# Designing a minibinder against a bacterial acyl-CoA thioesterase

The target is a bacterial acyl-CoA thioesterase.

Target sequence: MIYKPYKHLVQYYETDQMGIVHHSNYIRWFEEARSFLLEENGFGYKKMEESGIISPVLSVNARYKSMTHYYDTVIINVKVVKYNGVKITLEYTVIDEKTGEVRCTGESEHCFLDTSGCPVSLKRSLPELNVMFIDMAEN

Starting binder sequence: GSYEYYPEMEISFYIEFDENGKPYIVGSKTLYDEDDNKLDQKDYYFPFKSEDSFDEFLEILDKIFN

This is the structural model for those sequences.
């Protein structure tokens, strides 16, 4: 498993008139960080789709602990906390780069479908990715 | 400085399927005190019609907070 922290500089369009980040942008950051983790390990969403597998979001939650402001840099940490071959659960922590203060925590759940939209098990359908997720869940 | 959210707020969304296999979105907004006790919870139900479930989550999230 290769882990490289995902960093994001808060843009003006992500904030309200007080310079405070809108709640929805944390969910966008979760997606970006998740995509980055997969890409850095050689199996990003593009490669997954080229292999005939898509991974829709089944659920997401976020808990907002402190406010992020325009021009802050945040680190979005992503971790696989559960994986069983048919569903994956990821945990997220958004941290201020300068202070280490936690801004937001969350989780997301995803399944895997073939091109016909049918649920699949990665153990059979994409063994390389299955092994990658097992390794991520154990580290 | 930074501003803290107290009571802390949690937003949760997930996809459910009705008896006909059509998806819909269940959402919740939960408030917690400093000791992590639940103070309040509101539940939301939305039809799911989008081509992209993630974009629908983002739009609904903006409605719940604004």
């Amino acid at each position: 498993m290769i882990y490289k922290p995902y960093k994001h500089l808060v843009q003006y369009y992500e904030t309200d008139q007080m310079g405070i980040v809108h709640h929805s942008n944390y969910i966008r950051w979760f997606e970006e960080a998740r995509s980055f983790l997969l890409e850095e390990n050689g199996f990003g969403y593009k490669k997954m789709e080229e292999s005939g597998i898509i991974s829709p979001v089944l659920s997401v939650n976020a808990r907002y602990k402190s406010m992020t402001h325009y021009y802050d840099t945040v680190i979005i940490n992503v971790k696989v906390v559960k994986y069983n071959g048919v569903k994956i659960t990821l945990e997220y922590t958004v941290i201020d780069e300068k202070t280490g203060e936690v801004r937001c925590t969350g989780e997301s759940e995803h399944c895997f479908l073939d091109t016909s939209g049918c649920p699949v098990s990665l153990k059979r359908s994409l063994p390389e990715l299955n092994v990658m997720f097992i390794d991520m869940a154990e580290n | 400085g930074s501003y803290e959210y107290y009571p802390e707020m949690e937003i949760s969304f997930y996809i459910e399927f009705d008896e006909n296999g059509k998806p819909y979105i269940v959402g919740s907004k939960t408030l917690y005190d400093e000791d992590d006790n639940k103070l309040d919870q509101k539940d939301y139900y939305f039809p799911f019609k989008s081509e992209d479930s993630f974009d629908e989550f983002l739009e609904i999230l903006d409605k719940i907070f604004n």

Nothing here is measured: every structure and every effect on binding is a computed prediction.

## Step 1: E8W

Binder E8, in the first strand, forms salt bridges with target R63 and K65. With tryptophan in its place, predicted affinity falls. W8 only grazes target Y64, and nearby binder Y5 loses its hold on target K65. A neutral ring probably cannot replace an acid between two basic side chains. The starting design stays.

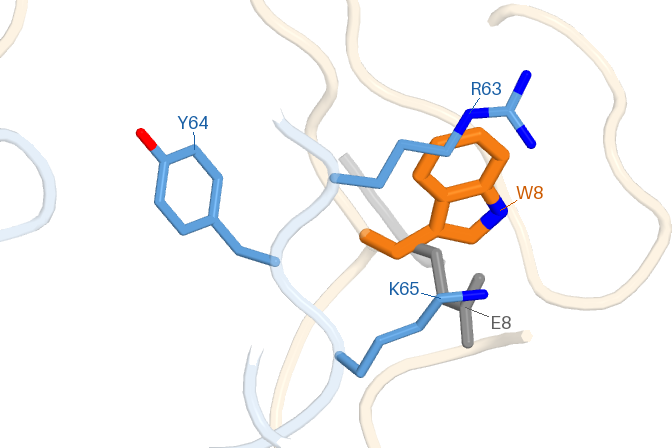
E8W beside target R63, Y64 and K65, with the old side chain in gray, the new one in orange and target residues in blue. These views use one predicted model apiece and draw its polar contacts as dashes; the text follows the consensus of the predictions, so the two can differ.

## Step 2: D36A

This mutation removes a binder loop aspartate that pairs with target R63. Predicted affinity is about unchanged, and the mutation is not kept. A36 makes no lasting contact, so the salt bridge seems dispensable, perhaps because binder E8 also pairs with that arginine.

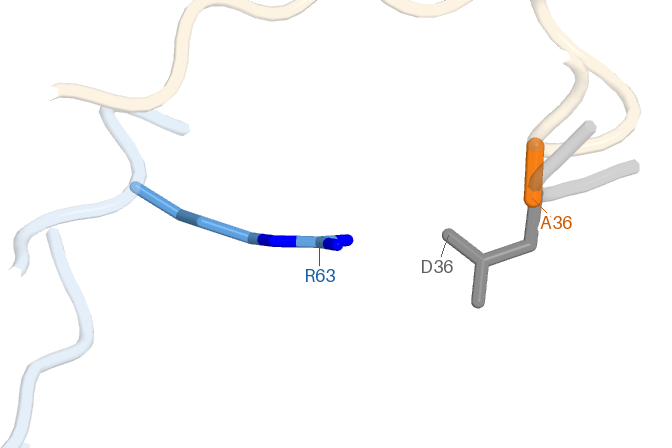
D36A next to target R63.

## Step 3: S12Y and E59D

Binder S12, in the first strand, brushes target V60 and N61, while E59 in the binder's helix has no stable contact. Together the mutations are expected to help, and this becomes the best design so far.

Y12 lies against target N61, D59 stays out of the interface, and binder F13 loses its packing with target V60. The broader surface of tyrosine is a plausible source of the gain, though neither mutation is tested alone.

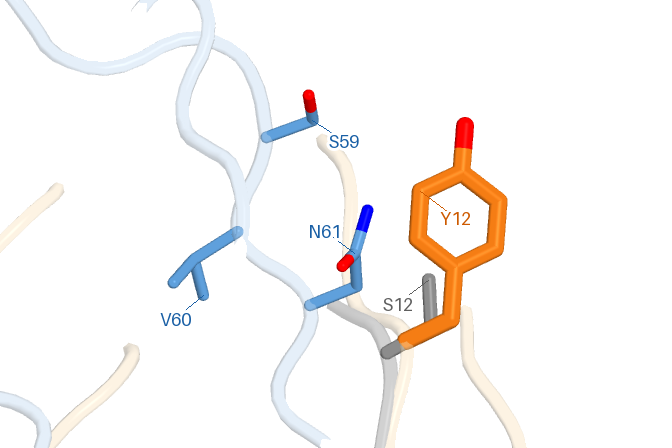
S12Y with target S59, V60 and N61.

## Step 4: L61F

In the binder's helix, L61 rests against target S24 and I27. Phenylalanine makes little difference to predicted affinity, so leucine stays. F61 keeps both contacts and reaches target V60, while binder I11 loses contact with target N61. The site appears to accept a larger hydrophobic group without rewarding it.

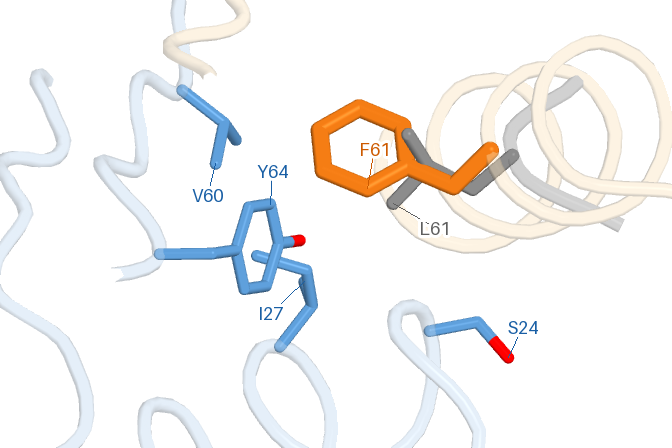
L61F among target S24, I27, V60 and Y64.

## Step 5: N66E

The binder's last residue, N66, only skims target H22. Changing it to glutamate is expected to hurt, and the mutation is dropped. E66 finds no steady partner, and the contacts offer no clear explanation for the decline.

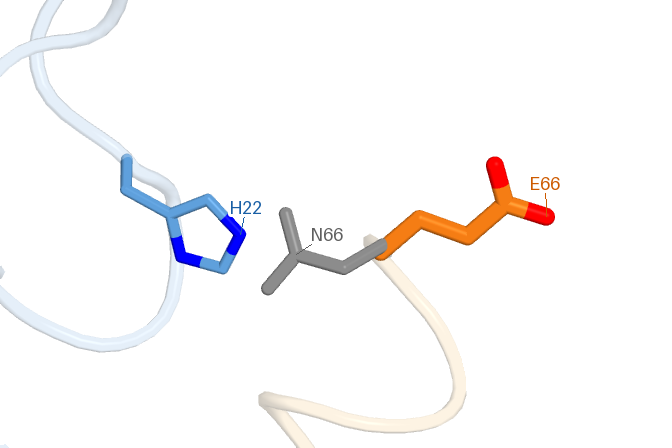
N66E near target H22.

## Step 6: Y5F

Binder loop residue Y5 lies along target Y64, K65, S66 and M67 and shares a backbone hydrogen bond with K65. Predicted affinity decreases when phenylalanine replaces it, so Y5 remains.

F5 covers the same residues but lacks the backbone bond. Farther away, binder S53 and F57 lose contacts with target V57. The tyrosine hydroxyl may help set the position of the loop, and through it the seating of the binder.

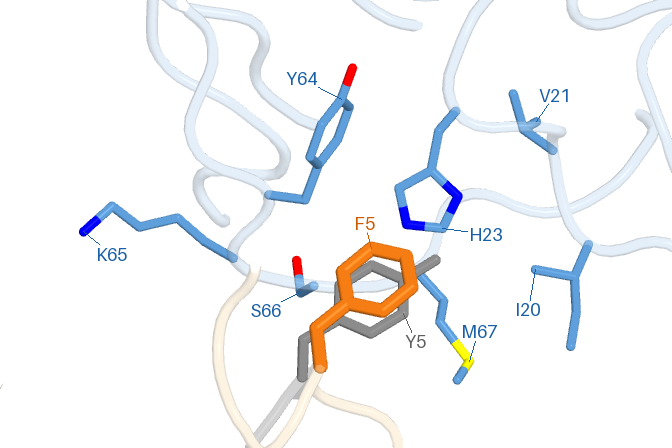
Y5F with target residues including H23, Y64, K65, S66 and M67.

## Step 7: Y5N and Y12N

Two binder tyrosines become asparagine: Y5, which covers target Y64 to M67, and Y12, which touches target N61. Predicted affinity falls, and both tyrosines are retained.

N12 still meets target N61, but N5 makes no lasting contact, and the salt bridge from binder E8 to target K65 disappears. This points to the missing ring at position 5, although the two effects are not separated.

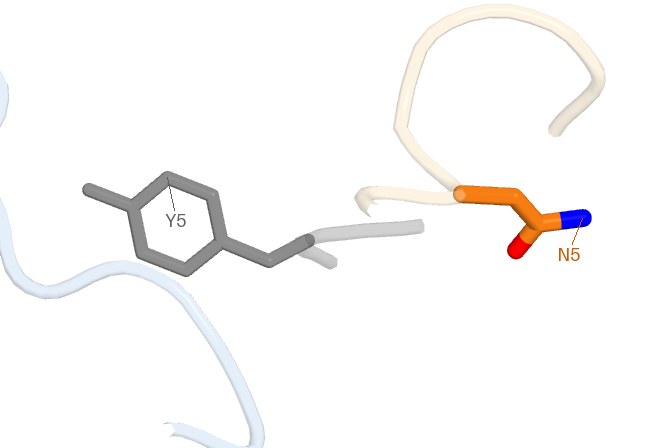
Y5N, with the old binder superimposed on the new pose.

## Step 8: S2L and S53D

Binder S2, in the opening loop, hydrogen bonds to target E101, and S53, in the binder's helix, bonds to the backbone of target V57. The pair of mutations is expected to hurt badly and is discarded.

Neither new residue holds a contact, and binder F54 comes off target I27. Leucine has no polar side-chain group, and aspartate cannot donate a hydrogen bond as serine does. The S2 bond also vanishes in step 2 at little predicted cost, which suggests, without proving, that S53D matters more.

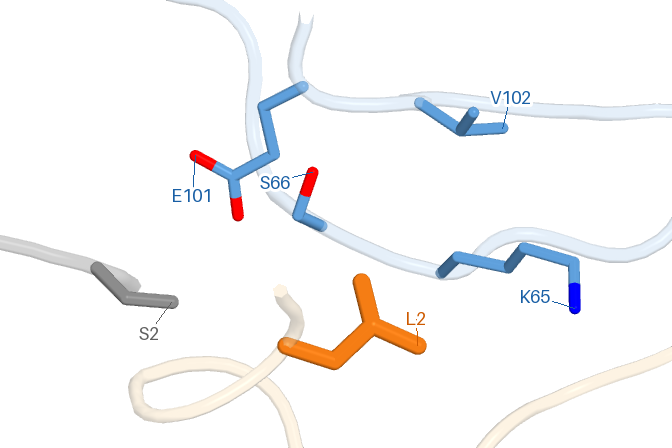
S2L near target K65, S66, E101 and V102, with the old binder superimposed on the new pose.

## Step 9: Y5D and Y12N

Here aspartate replaces binder Y5 along target Y64 to M67, and asparagine replaces binder Y12 beside target N61. Predicted affinity decreases relative to the best design so far, which stands.

As in step 7, position 12 keeps its contact while position 5 disengages. Even with target K65 nearby, a negative charge seems a poor substitute for aromatic packing.

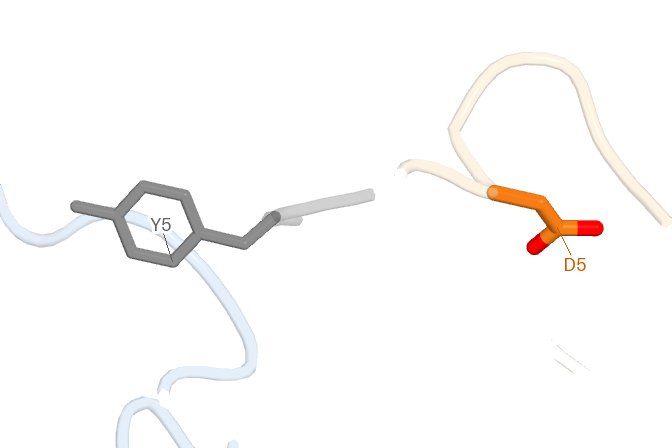
Y5D, with the old binder overlaid on the new pose.

## Step 10: F13L

Binder F13, in the first strand, now holds target V60 only through a backbone hydrogen bond. With leucine, predicted affinity rises, and the mutation is carried forward.

L13 keeps that bond and adds side-chain packing against V60, although binder I11 loses packing with target N61 and A62. The smaller, branched side chain probably fits against the valine more easily than a rigid ring.

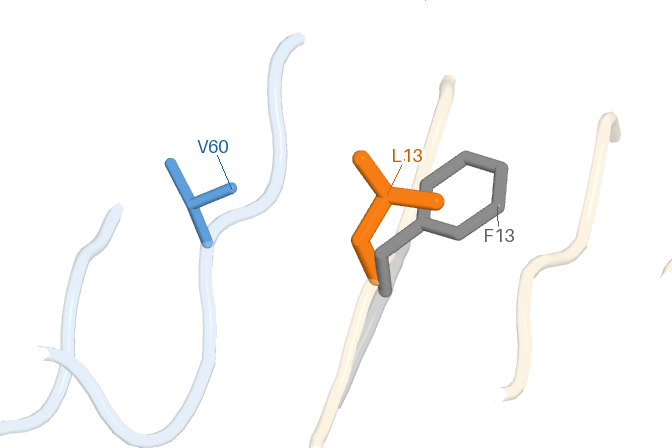
F13L beside target V60.

## Step 11: L13S and D62R

Binder L13 sits against target V60, and D62 in the binder's helix hydrogen bonds to target S24. Predicted affinity falls sharply with serine and arginine at these positions, and neither is kept.

The binder cannot be placed reliably, so its new contacts are unknown. Serine gives up hydrophobic surface, and arginine brings positive charge near target R28. Either or both could be responsible.

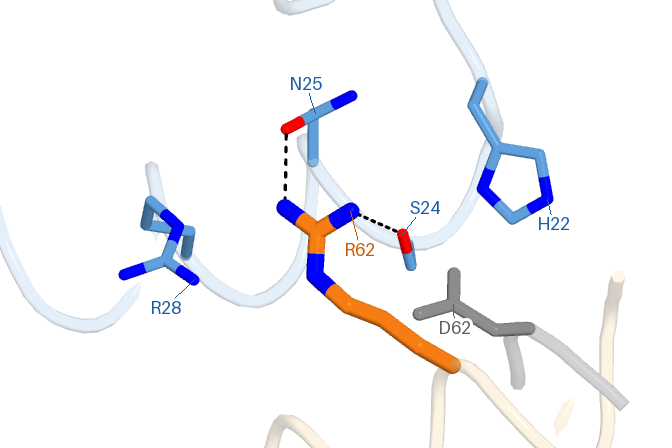
D62R with target H22, S24, N25 and R28.

## Step 12: F57R

From the binder's helix, F57 spans target V57, L58, S59 and V60. Arginine there is expected to hurt, so phenylalanine stays. R57 retains only a glancing contact with target V57, and binder Y3 loses its backbone bond to target M67. A flexible, charged chain is probably ill suited to this largely nonpolar patch.

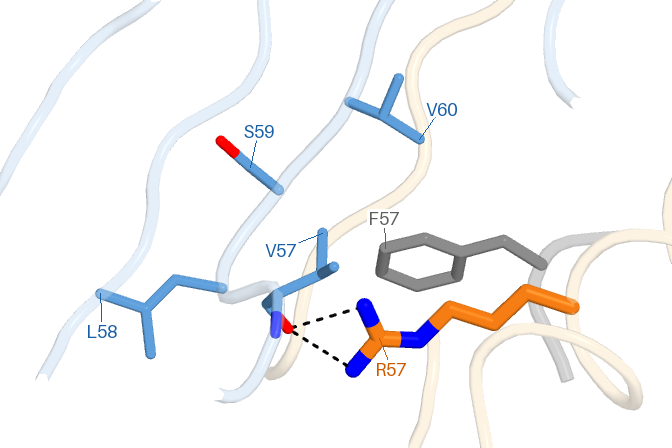
F57R against target V57, L58, S59 and V60.

## Step 13: L13E

Glutamate replaces binder L13, which meets target V60 through both backbone and side chain. The result is a large decrease in predicted affinity, and L13 is retained.

No trustworthy binding pose emerges. This time position 13 changes alone, and the likely problem is the cost of burying a charge against valine in the middle of the paired strands.

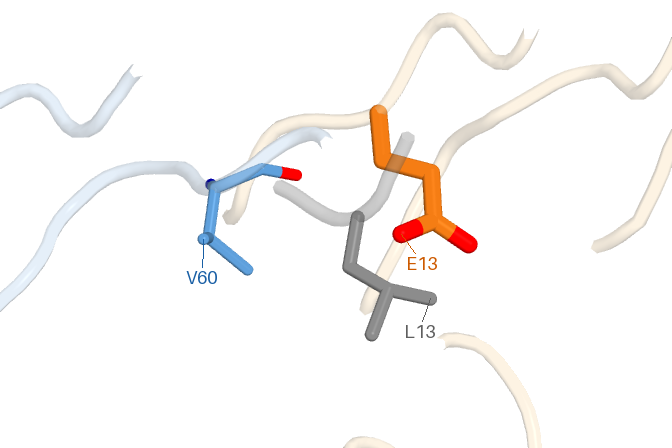
L13E beside target V60, with the variant placed on the earlier design's pose.

## Step 14: Y5W and I15F

Binder Y5 now touches target H23 as well as Y64 to M67. Binder I15, in the first strand, packs against target L58 and bonds to its backbone. Enlarging both is expected to hurt greatly, and the pair is set aside.

W5 and F15 keep the same partners, but binder L58 loses target S24 and binder F65 loses target Y64. Extra bulk may shift the helix, though the contacts explain neither the size of the drop nor which mutation causes it.

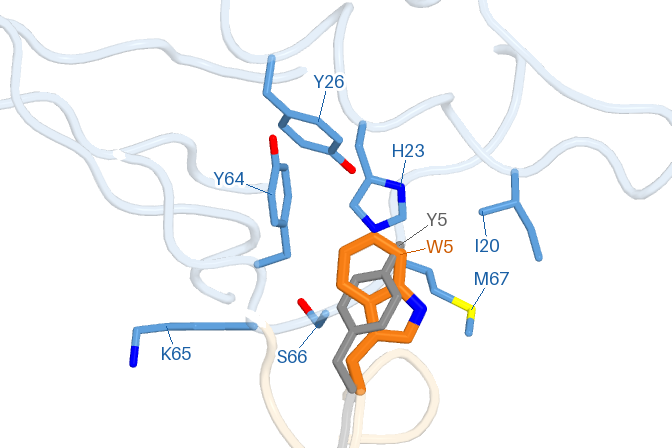
Y5W with target residues including H23, Y26, Y64 and M67.

## Step 15: F57W

Tryptophan takes the place of binder F57 over target V57 to V60. Predicted affinity falls, leaving the best design so far unchanged. W57 covers the same stretch, but the hydrogen bond from binder S53 to target V57 is lost. The larger ring may nudge that part of the helix out of position.

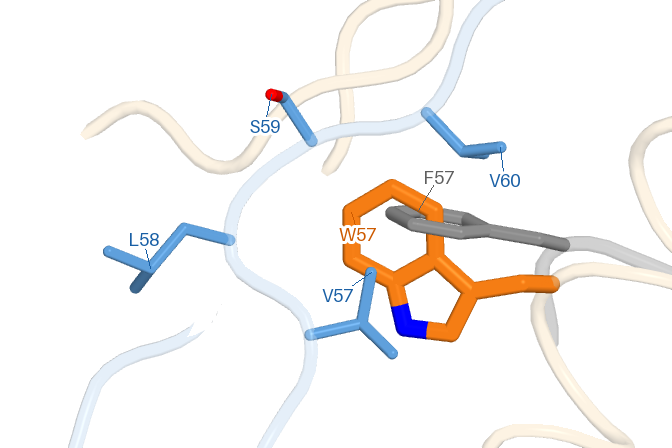
F57W over target V57, L58, S59 and V60.

## Step 16: F65Q

At the end of the binder's helix, F65 leans on target H23 and Y64. Glutamine increases predicted affinity and joins the best design so far.

Q65 gives up Y64 but still packs against H23 and now hydrogen bonds to it. Binder L61 also gains contact with that histidine. An amide probably suits the polar imidazole ring better than a plain hydrocarbon does.

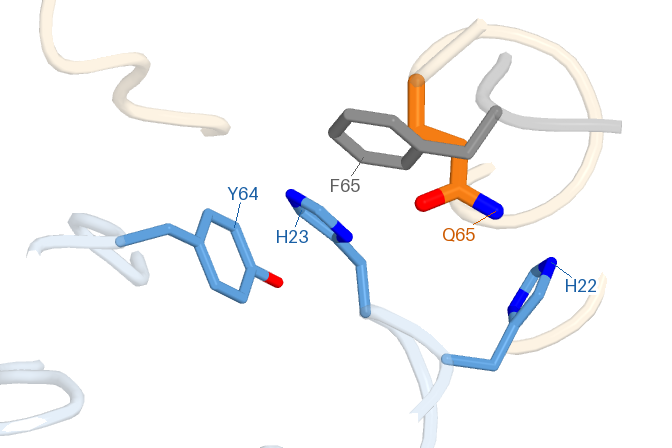
F65Q with target H22, H23 and Y64.

## Step 17: Y3W and Y14T

Binder loop residue Y3 touches target M67 and H69, with a backbone bond to M67, while Y14 in the binder's first strand rests on target S59. These mutations are expected to hurt and are not adopted.

T14 keeps the S59 contact and adds a hydrogen bond to the backbone of target L58. However, W3 disengages, and binder Y5 loses its backbone bond to target K65. A loosened loop may outweigh the new bond, but neither mutation is isolated.

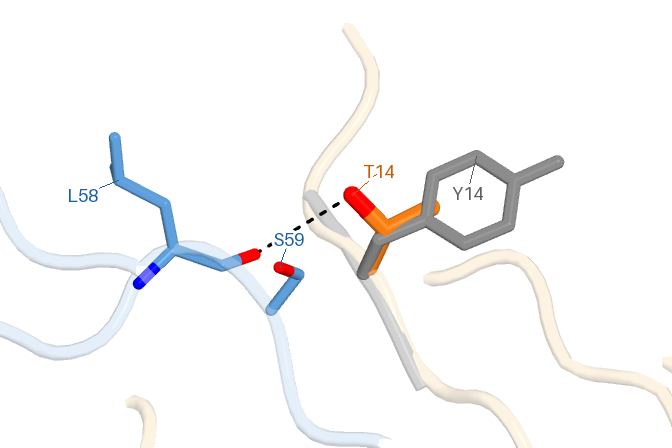
Y14T next to target L58 and S59.

## Step 18: E10K and L61E

Binder E10, in the first strand, lies against target R63, and binder L61 contacts target H23, S24 and I27 from the helix. Predicted affinity decreases steeply, so both original residues stay.

K10 touches target N61 and R63, and E61 keeps its neighbors while adding hydrogen bonds to target Y64 and the S24 backbone. Those bonds may not repay the cost of stripping water from a carboxylate, and lysine beside arginine may add repulsion. Their separate shares are unknown.

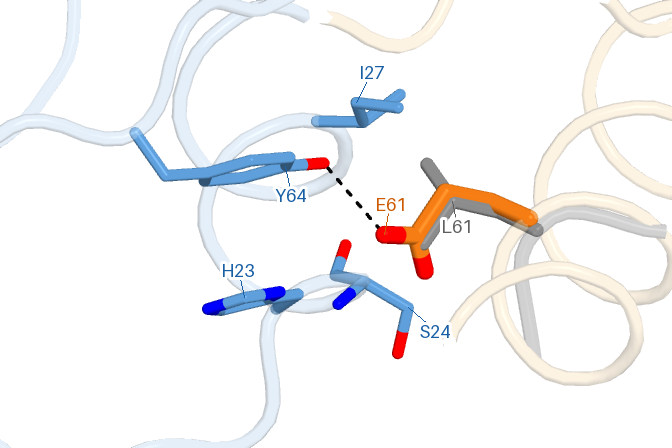
L61E among target H23, S24, I27 and Y64.

## Step 19: F57W

Binder F57, still spanning target V57 to V60, becomes tryptophan in the design that now carries Q65. Once more predicted affinity falls, and F57 is kept. W57 misses target L58, and binder S53 again loses its bond to target V57, supporting the idea that this ring is too large.

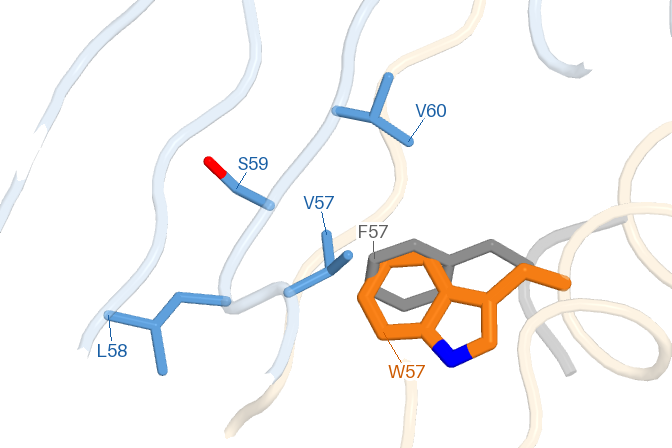
F57W alongside target V57, L58, S59 and V60.

## The final design

The best design overall comes from step 16 and carries S12Y, F13L, E59D and F65Q. Its predicted affinity is far higher than that of the starting design, and its interface is modelled with confidence.

Final binder sequence: GSYEYYPEMEIYLYIEFDENGKPYIVGSKTLYDEDDNKLDQKDYYFPFKSEDSFDEFLDILDKIQN

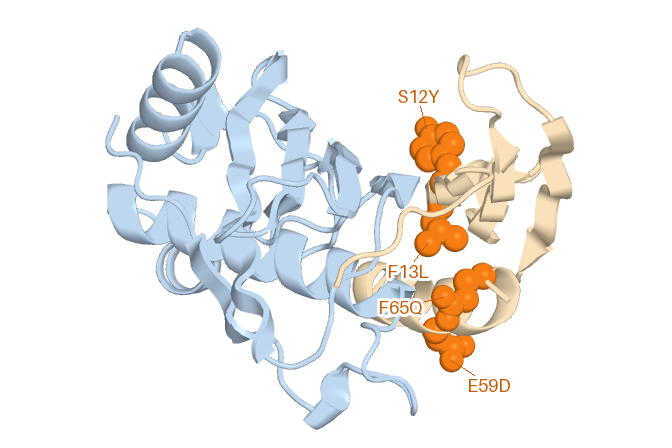
The final complex, with the target in pale blue, the binder in pale orange and side chains that differ from the start as orange spheres.

## What this target wants from a binder

The predictions favor a binder strand whose positions 9, 11, 13 and 15 pair through the backbone with target Y64, A62, V60 and L58. Along that strand they favor an acid at position 8 for target R63 and K65, leucine at 13 for target V60, and probably tyrosine at 12 for target N61. In the preceding loop, tyrosines at 3 and 5 hold the region around target M67, and even phenylalanine falls short at 5.

On the binder's helix, the preferred pattern is serine at 53 to bond with the target backbone, phenylalanine at 57 over target V57 to V60, leucine or phenylalanine at 61, and glutamine at 65 for target H23. Binder F54 and L58 also pack against the target helix around I27, but are not varied.

The predictions argue against charge at binder positions 13 and 57, and probably 61, and against tryptophan at 8 or 57 and glutamate at 66. Small polar residues at 5 and bulkier rings at 3, 5 or 15 also look unfavorable, although that evidence comes only from paired mutations.